Designing a minibinder against a ribosome hibernation promoting factor

The surface our binder covers is made of two helices, parts of neighbouring strands and the loops beside them, with aromatic and aliphatic side chains set among charged ones. It belongs to the ribosome hibernation promoting factor of Verrucomicrobiota, and the binder is a three-helix protein of 72 residues.

Target sequence: MNGQINITGINLELTEALKNYVNEKAAKLFEHNDRIIRANFDLEYIPTKAPEQSFVAKSTIEIAGPNIVLSVTSADLYKSIDELMDKLIRQIRRAHRLEKEKRNHPQDIDIGDDIPKTK

Starting binder: SEEEEELREERLRIFQEMQRLMREFDELAEEVKKRNPRLAERFYRGLAKARSMREFVEMLREFIREMRRLLA

Folding the sequences together gives this model.
């Protein structure tokens, strides 16, 4: 099985309906990069903030390589989740492309003086 | 501002209604799952089409009505 999805909530109930919504959106992330180990999502309702700051969707994507950490805040929980997923997909695709380039051009690795560049 | 207070109140009302309907949806979907797991999955998948809390609430109401009919 590829990847694990963890969801936590602060000041909101993680019903099966909400978890399924996040899972359906997050499943697409794994399609774009097979090096993802785990996708973590934190959802928060902050009633004391201004409306445009009241719903936070944050993610930490654990990937072979540097982790991806993104956060989106808006006045609508579902808009925060959707925008977060769009931004994550872009970063995950970027990470995939960089890993492909790295495998084709090993001079991007600091190996030392004794190894000549192939290009 | 008066506009900000109205927006905050509307968001809270929609959020509270959404939370309530999600609990009812889950309860009904568990009963549907006992009869037809693929149908229950279709109800959950349908919710993924929502693009706002308001749309989600509307879908929840529709799906709850439908599940109540199926279980009656």
């Amino acid at each position: 099985m590829n990847g694990q999805i963890n969801i936590t909530g602060i000041n909101l109930e993680l019903t099966e309906a909400l978890k399924n919504y996040v899972n359906e959106k997050a499943a697409k992330l794994f399609e774009h990069n097979d090096r993802i180990i785990r996708a973590n999502f934190d959802l928060e309702y902050i009633p004391t903030k201004a409306p445009e700051q009241s719903f936070v969707a944050k993610s930490t994507i654990e990937i072979a390589g540097p982790n991806i950490v993104l956060s989106v805040t808006s006045a609508d929980l579902y808009k925060s989740i959707d925008e977060l997923m769009d931004k994550l997909i872009r970063q995950i695709r970027r990470a995939h492309r960089l890993e492909k380039e790295k495998r084709n051009h090993p001079q991007d690795i600091d190996i030392g003086d004794d190894i000549p560049k192939t290009k | 501002s008066e506009e900000e207070e109205e927006l905050r109140e509307e968001r809270l009302r929609i959020f509270q209604e959404m939370q309530r309907l999600m609990r009812e949806f889950d309860e009904l979907a568990e009963e549907v799952k006992k009869r037809n797991p693929r149908l229950a999955e279709r109800f959950y998948r349908g919710l993924a089409k929502a693009r706002s809390m308001r749309e989600f609430v509307e879908m929840l109401r529709e799906f709850i009505r439908e599940m109540r009919r199926l279980l009656a």

Every structure and binding outcome here comes from computation, with nothing measured. Each step makes one change to the parent sequence, meaning the best design so far, and is compared with it.

We begin with M22Y. Met22, in the binder's first helix, packs against the target's Thr15, Ala17 and Leu18. What is this change likely to do to binding?

Result: Likely diminish it greatly. The variant cannot be placed on the target with confidence, so its contacts are unknown. A rigid aromatic ring may not fit where flexible methionine does. We keep Met22.

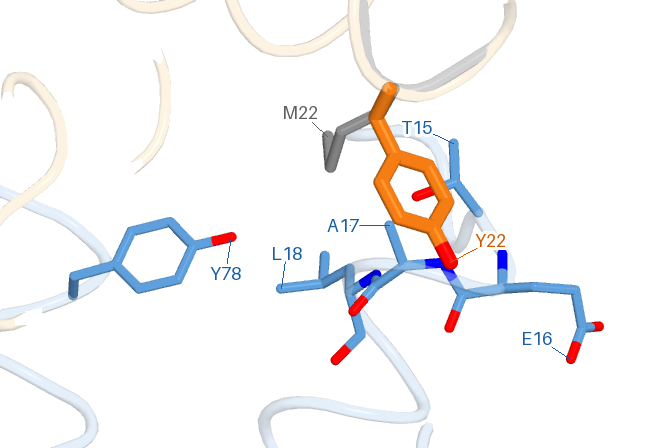
M22Y, laid onto the parent's pose near Thr15, Ala17 and Leu18, with the old side chain gray, the new one orange and target residues blue. Throughout, dashed lines are the polar contacts of just the one model drawn; the text counts only contacts that most of the models share.

Next is R51I. The binder's Arg51, in the loop before the third helix, only grazes the target's Tyr78, Lys79 and Asp82. True or false: R51I makes a weaker predicted binder?

Result: False; predicted binding barely shifts. Isoleucine just brushes Tyr21, Tyr78 and Lys79, so neither side chain seems to contribute much. The parent sequence stands.

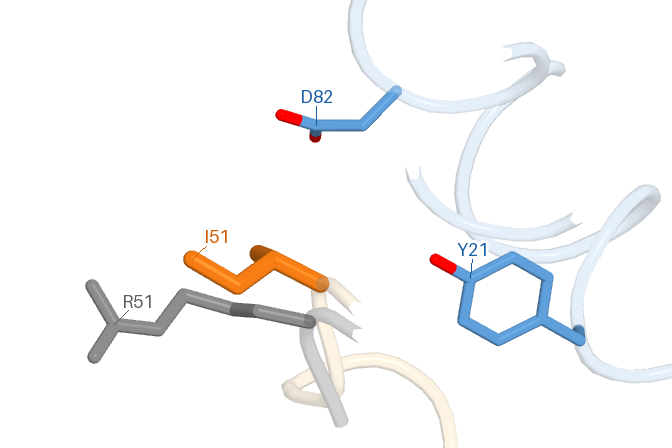
R51I with the target's Tyr21 and Asp82.

L47G removes a side chain from the binder's second helix, where Leu47 lightly touches the target's Ala17 and Tyr21. Should the variant bind less or more avidly than the parent sequence?

Result: Less avidly, by prediction. Glycine barely reaches Tyr21. The binder's Gln19 gains a hydrogen bond to the Glu13 backbone, but its Tyr44 loses the backbone hydrogen bond to Asn20. Glycine may loosen the helix that positions Tyr44, so leucine stays.

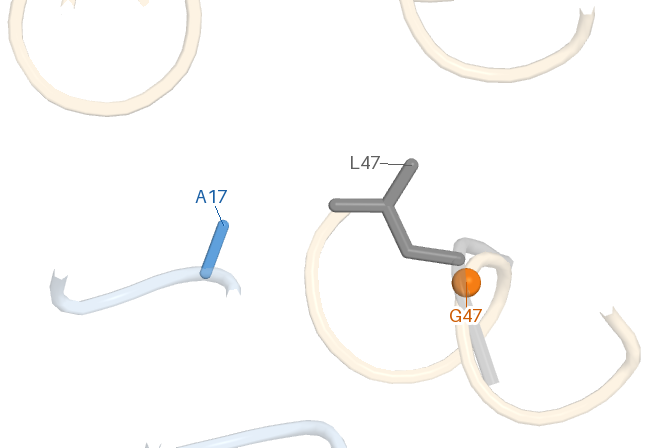
L47G with the target's Ala17.

The binder's loop residue Ser52 skims the target's Asp76, Tyr78 and Lys79. A quick check on S52A: gain, loss or wash?

Result: A predicted wash. Alanine skims the same residues, which suggests that the serine hydroxyl is dispensable. The change is not kept.

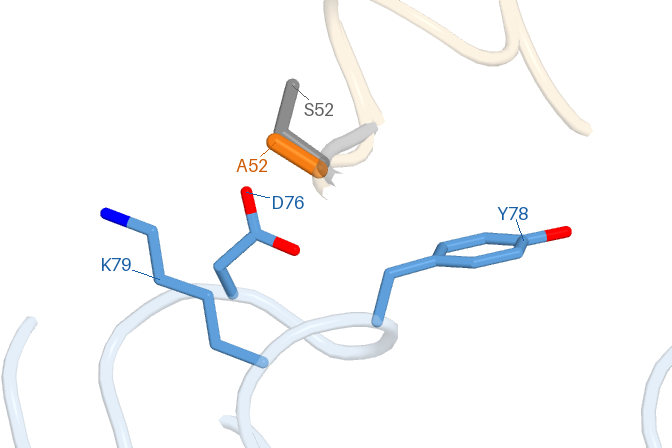
S52A with the target's Asp76, Tyr78 and Lys79.

Now take R23A. Arg23, in the binder's first helix, lies against the target's Glu13 and forms a salt bridge with it. True or false: R23A strengthens predicted binding?

Result: False; it gets weaker. Alanine only grazes Thr15. A salt bridge appears between the binder's Arg45 and the target's Glu24, but apparently does not make up for the lost charge pairing and packing at Glu13. Arg23 remains.

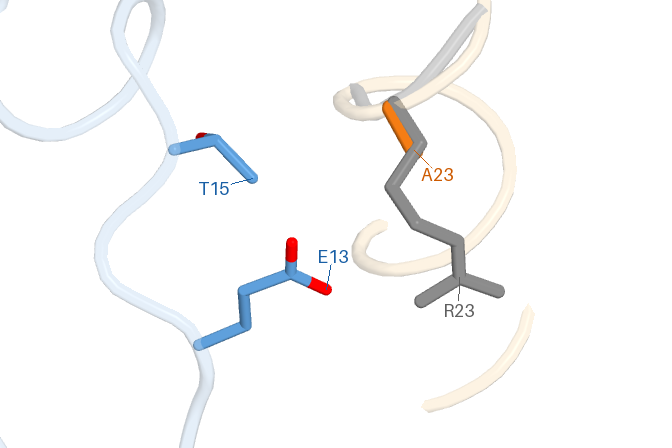
R23A with the target's Glu13 and Thr15.

Earlier in that helix, the binder's Arg11 rests on the target's Ala75 and hydrogen bonds to its backbone. How does binding shift, if at all, with R11Q?

Result: Predicted binding shifts sharply upward. Glutamine keeps the bond to Ala75, adds hydrogen bonds to Ser54 and the Pro51 backbone, and packs against Pro51 and Phe55. The binder's Arg8 and Gln19 also gain bonds to the backbones of Pro47 and Glu13, respectively. An amide both donates and accepts hydrogen bonds, whereas arginine's side chain only donates, and that versatility and shorter reach probably suit this niche. R11Q joins the parent sequence.

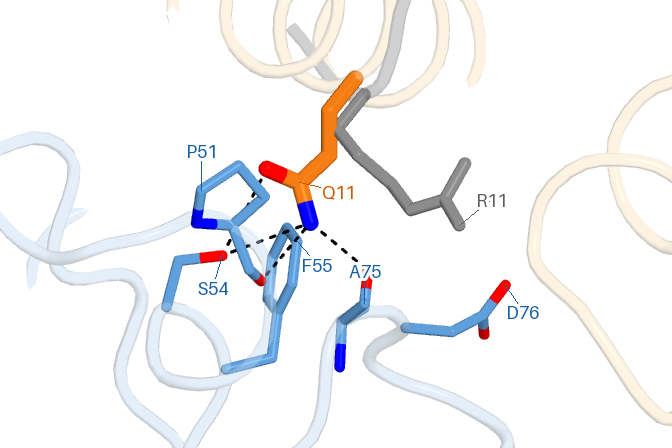
R11Q with the target's Pro51, Ser54, Phe55 and Ala75.

One turn along, the binder's Phe15 packs against the target's Leu12, Tyr45 and Phe55. What is F15V likely to do to binding?

Result: Likely enhance it. Valine gives up Leu12 but still meets Tyr45 and Phe55. The binder's Leu47 now packs on Ala17, while its Arg8 loses the bond to Pro47. Perhaps a smaller hydrophobic group lets the binder settle more comfortably. F15V is carried forward alongside R11Q.

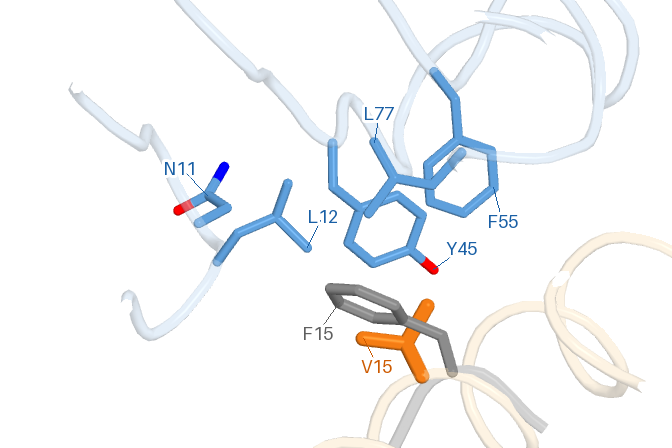
F15V with the target's Leu12, Tyr45 and Phe55.

Consider M18L. Met18, also in the binder's first helix, leans on the target's Tyr78. True or false: M18L makes a weaker predicted binder?

Result: True, it becomes weaker. Leucine still contacts Tyr78, but the binder's Gln11 no longer packs against Phe55. The branched side chain may nudge the helix out of position. We retain methionine.

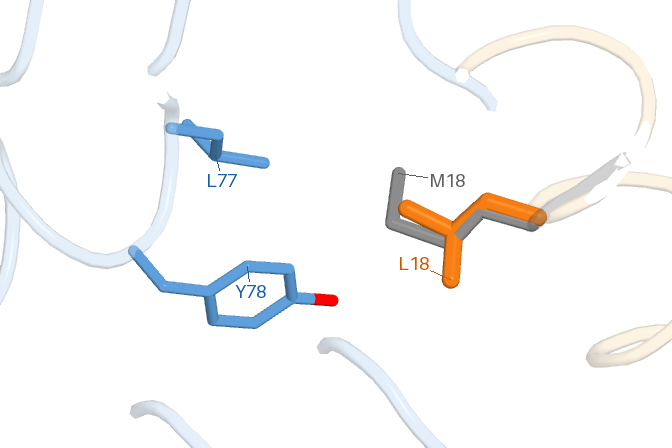
M18L with the target's Leu77 and Tyr78.

M22N returns us to the binder methionine that covers the target's Thr15, Ala17 and Leu18. Should this variant bind less or more avidly than the parent sequence?

Result: Less avidly, the prediction says. Asparagine touches and hydrogen bonds to Thr15 but leaves Ala17 and Leu18, and the binder's Leu47 also comes off Ala17. Together with the tyrosine result, this suggests a site that needs a slender, nonpolar side chain with some reach. Met22 stays.

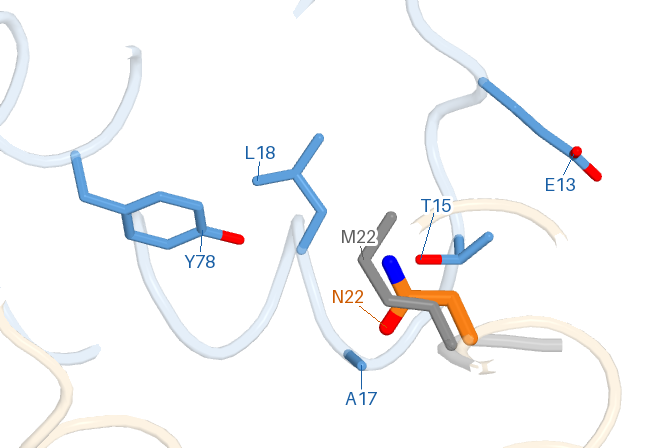
M22N with the target's Thr15, Ala17 and Leu18.

The binder's Asn36, in the loop after the first helix, has no lasting contact with the target. Is N36D a gain, a loss or a wash?

Result: A wash for predicted binding. Aspartate makes no lasting contact either, and its charge is presumably too distant to matter. The parent sequence is unchanged.

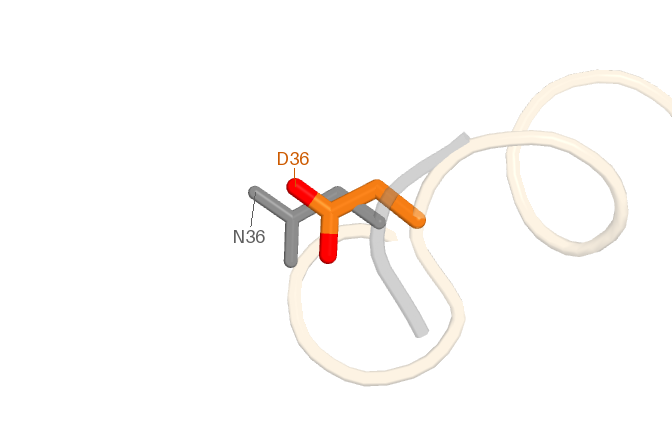
N36D, with no target residue near enough to draw.

In the binder's third helix, Phe56 packs against the target's Ala17, Tyr21 and Tyr78 in the current parent sequence. True or false: F56G strengthens predicted binding?

Result: True, it improves. Glycine hardly touches Tyr78, and the binder's Ala50 takes up packing on that ring as its Met53 lets go. Relief of crowding is possible, but the contacts do not really explain the gain. F56G enters the parent sequence.

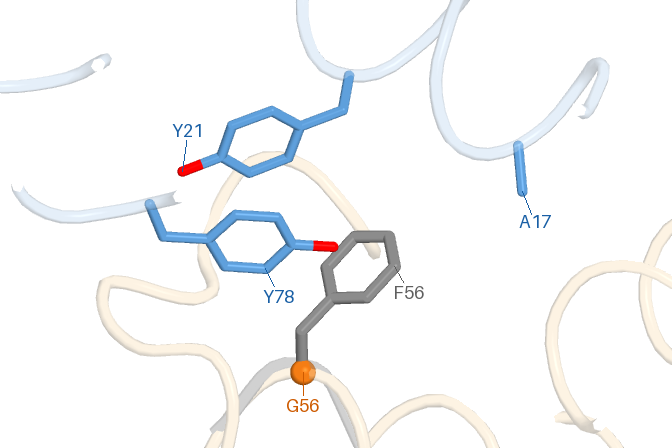
F56G with the target's Ala17, Tyr21 and Tyr78.

Near the start of the first helix, the binder's Arg8 lies on the target's Pro51 and hydrogen bonds to the Lys49 backbone. How does binding shift, if at all, with R8A?

Result: Predicted binding hardly moves. Alanine merely brushes Tyr45 and Pro51, and the binder's Leu12 loses its backbone hydrogen bond to Tyr45. These contacts at the edge of the interface seem to count for little. The change is set aside.

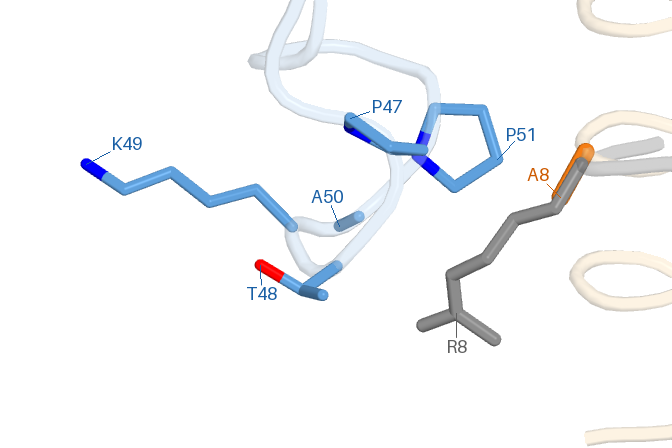
R8A with the target's Pro47, Lys49 and Pro51.

The binder's loop residue Ala50 packs on the target's Tyr78 and makes a backbone hydrogen bond to Tyr21. What is A50L likely to do to binding?

Result: Likely diminish it. Leucine keeps both contacts and adds packing on Tyr21, while the binder's Met53 regains Tyr78 and its Arg8 bonds to the Pro47 backbone. However, the binder's Gln11 comes off Phe55, Leu12 loses its bond to Tyr45, and Leu47 leaves Ala17. Extra bulk here may lever the binder away elsewhere. Alanine is retained.

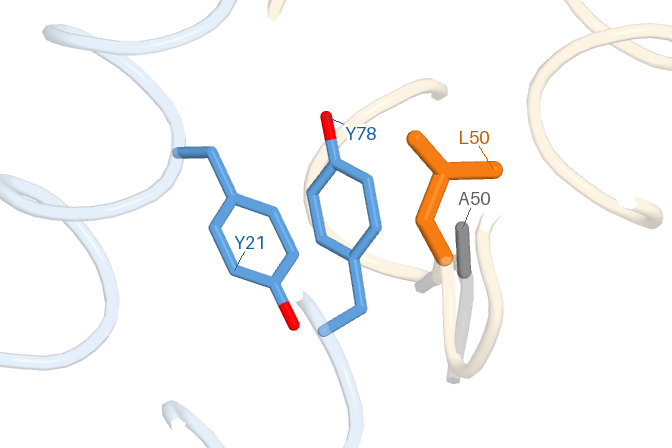
A50L with the target's Tyr21 and Tyr78.

S52Q lengthens the binder's Ser52, which sits loosely beside the target's Asp76, Tyr78 and Lys79. True or false: S52Q makes a weaker predicted binder?

Result: False; there is little difference. Glutamine reaches far enough to pack against Lys79, but resting on a flexible surface lysine probably earns little. Serine stays.

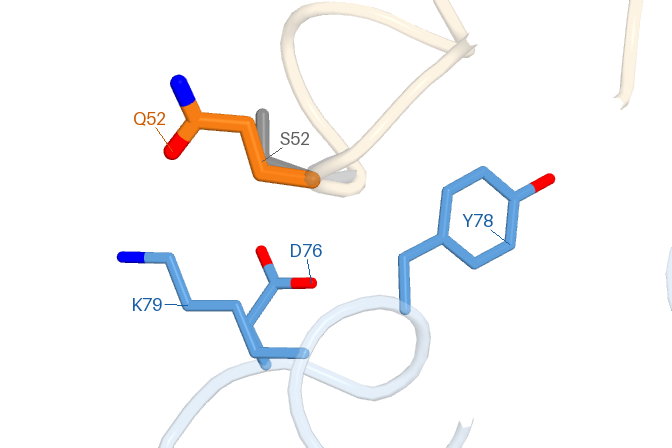
S52Q with the target's Asp76, Tyr78 and Lys79.

S52M puts a nonpolar side chain in place of the same lightly engaged serine. Should it bind less or more avidly than the parent sequence?

Result: About equally avidly, as modelled. Methionine also packs on the target's Lys79. The binder's Arg8 gains a bond to the Pro47 backbone, and its Leu12 loses the one to Tyr45. With alanine, glutamine and methionine all tolerated, this position appears indifferent, and we leave it alone.

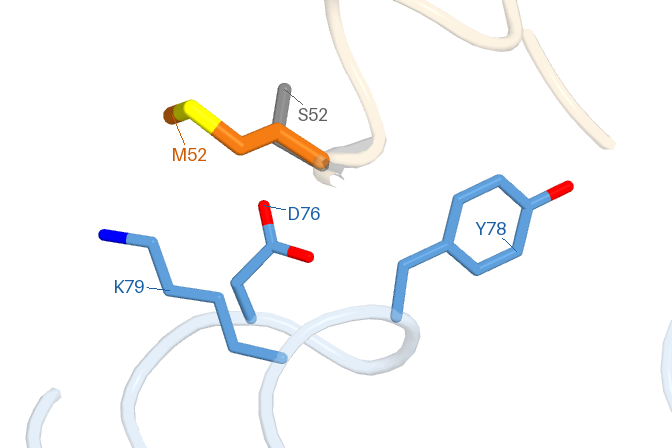
S52M with the target's Asp76, Tyr78 and Lys79.

R8Q removes the charge from the binder's Arg8, which touches the target's Pro51 and bonds to the Lys49 backbone. Gain, loss or wash?

Result: A predicted wash. Glutamine reproduces both contacts. Since alanine does about as well without them, neither charge nor length seems important here. The parent sequence keeps Arg8.

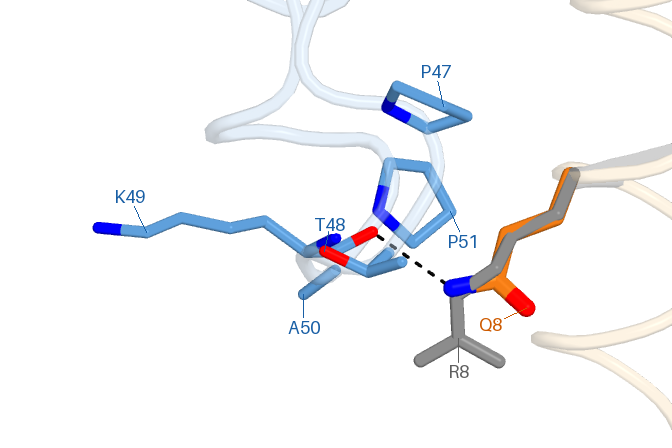
R8Q with the target's Pro47, Lys49 and Pro51.

Asp26, in the binder's first helix, packs against the target's Glu16 and hydrogen bonds to the backbones of Glu16 and Ala17. True or false: D26Y strengthens predicted binding?

Result: False; it gets much weaker, and no reliable bound structure emerges. The aspartate probably caps the start of a target helix, where exposed backbone NH groups welcome a negative charge. A bulky, neutral tyrosine would do that job poorly. Asp26 is kept.

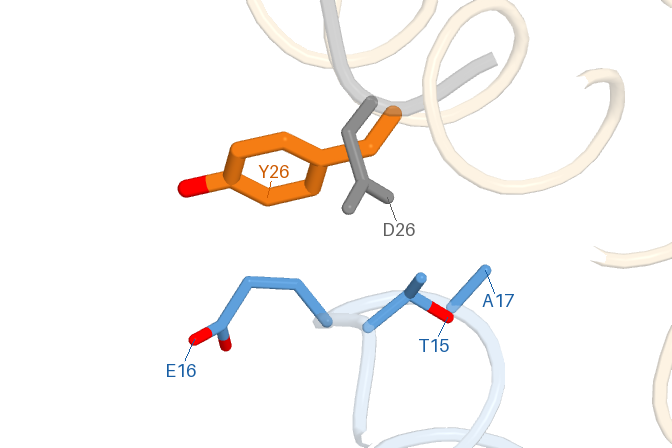
D26Y with the target's Thr15, Glu16 and Ala17.

The best design overall carries R11Q, F15V and F56G. It is predicted to bind far better than the starting binder, with a confidently modelled interface.

Final binder: SEEEEELREEQLRIVQEMQRLMREFDELAEEVKKRNPRLAERFYRGLAKARSMREGVEMLREFIREMRRLLA

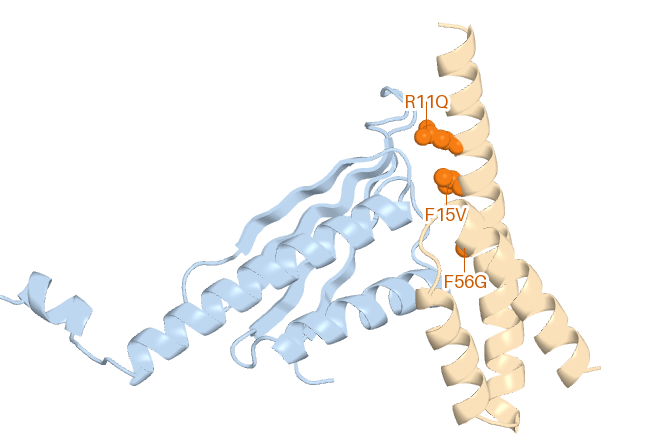
The final complex, with the target pale blue, the binder pale orange and the changed side chains as orange spheres.

So what does this target want? The predictions favor a binder whose first helix carries much of the interface. They favor glutamine at position 11 for the niche around the target's Pro51, Ser54 and Ala75, and compact valine at 15 against Tyr45 and Phe55. Flexible methionines suit position 18, on Tyr78, and position 22, over Thr15, Ala17 and Leu18. Arginine at 23 pairs with Glu13, and aspartate at 26 meets the backbone of Glu16 and Ala17.

Further along the binder, the predictions favor leucine at 47, and little bulk beside the target's Tyr21 and Tyr78, with alanine at 50 and glycine at 56. The binder's Tyr44 and Met53 also make contact but are untested, while positions 8, 36, 51 and 52 tolerate the changes tried. Above all, the predictions warn against tyrosine at 22 or 26, and also against asparagine at 22, alanine at 23, glycine at 47 and leucine at 18 or 50.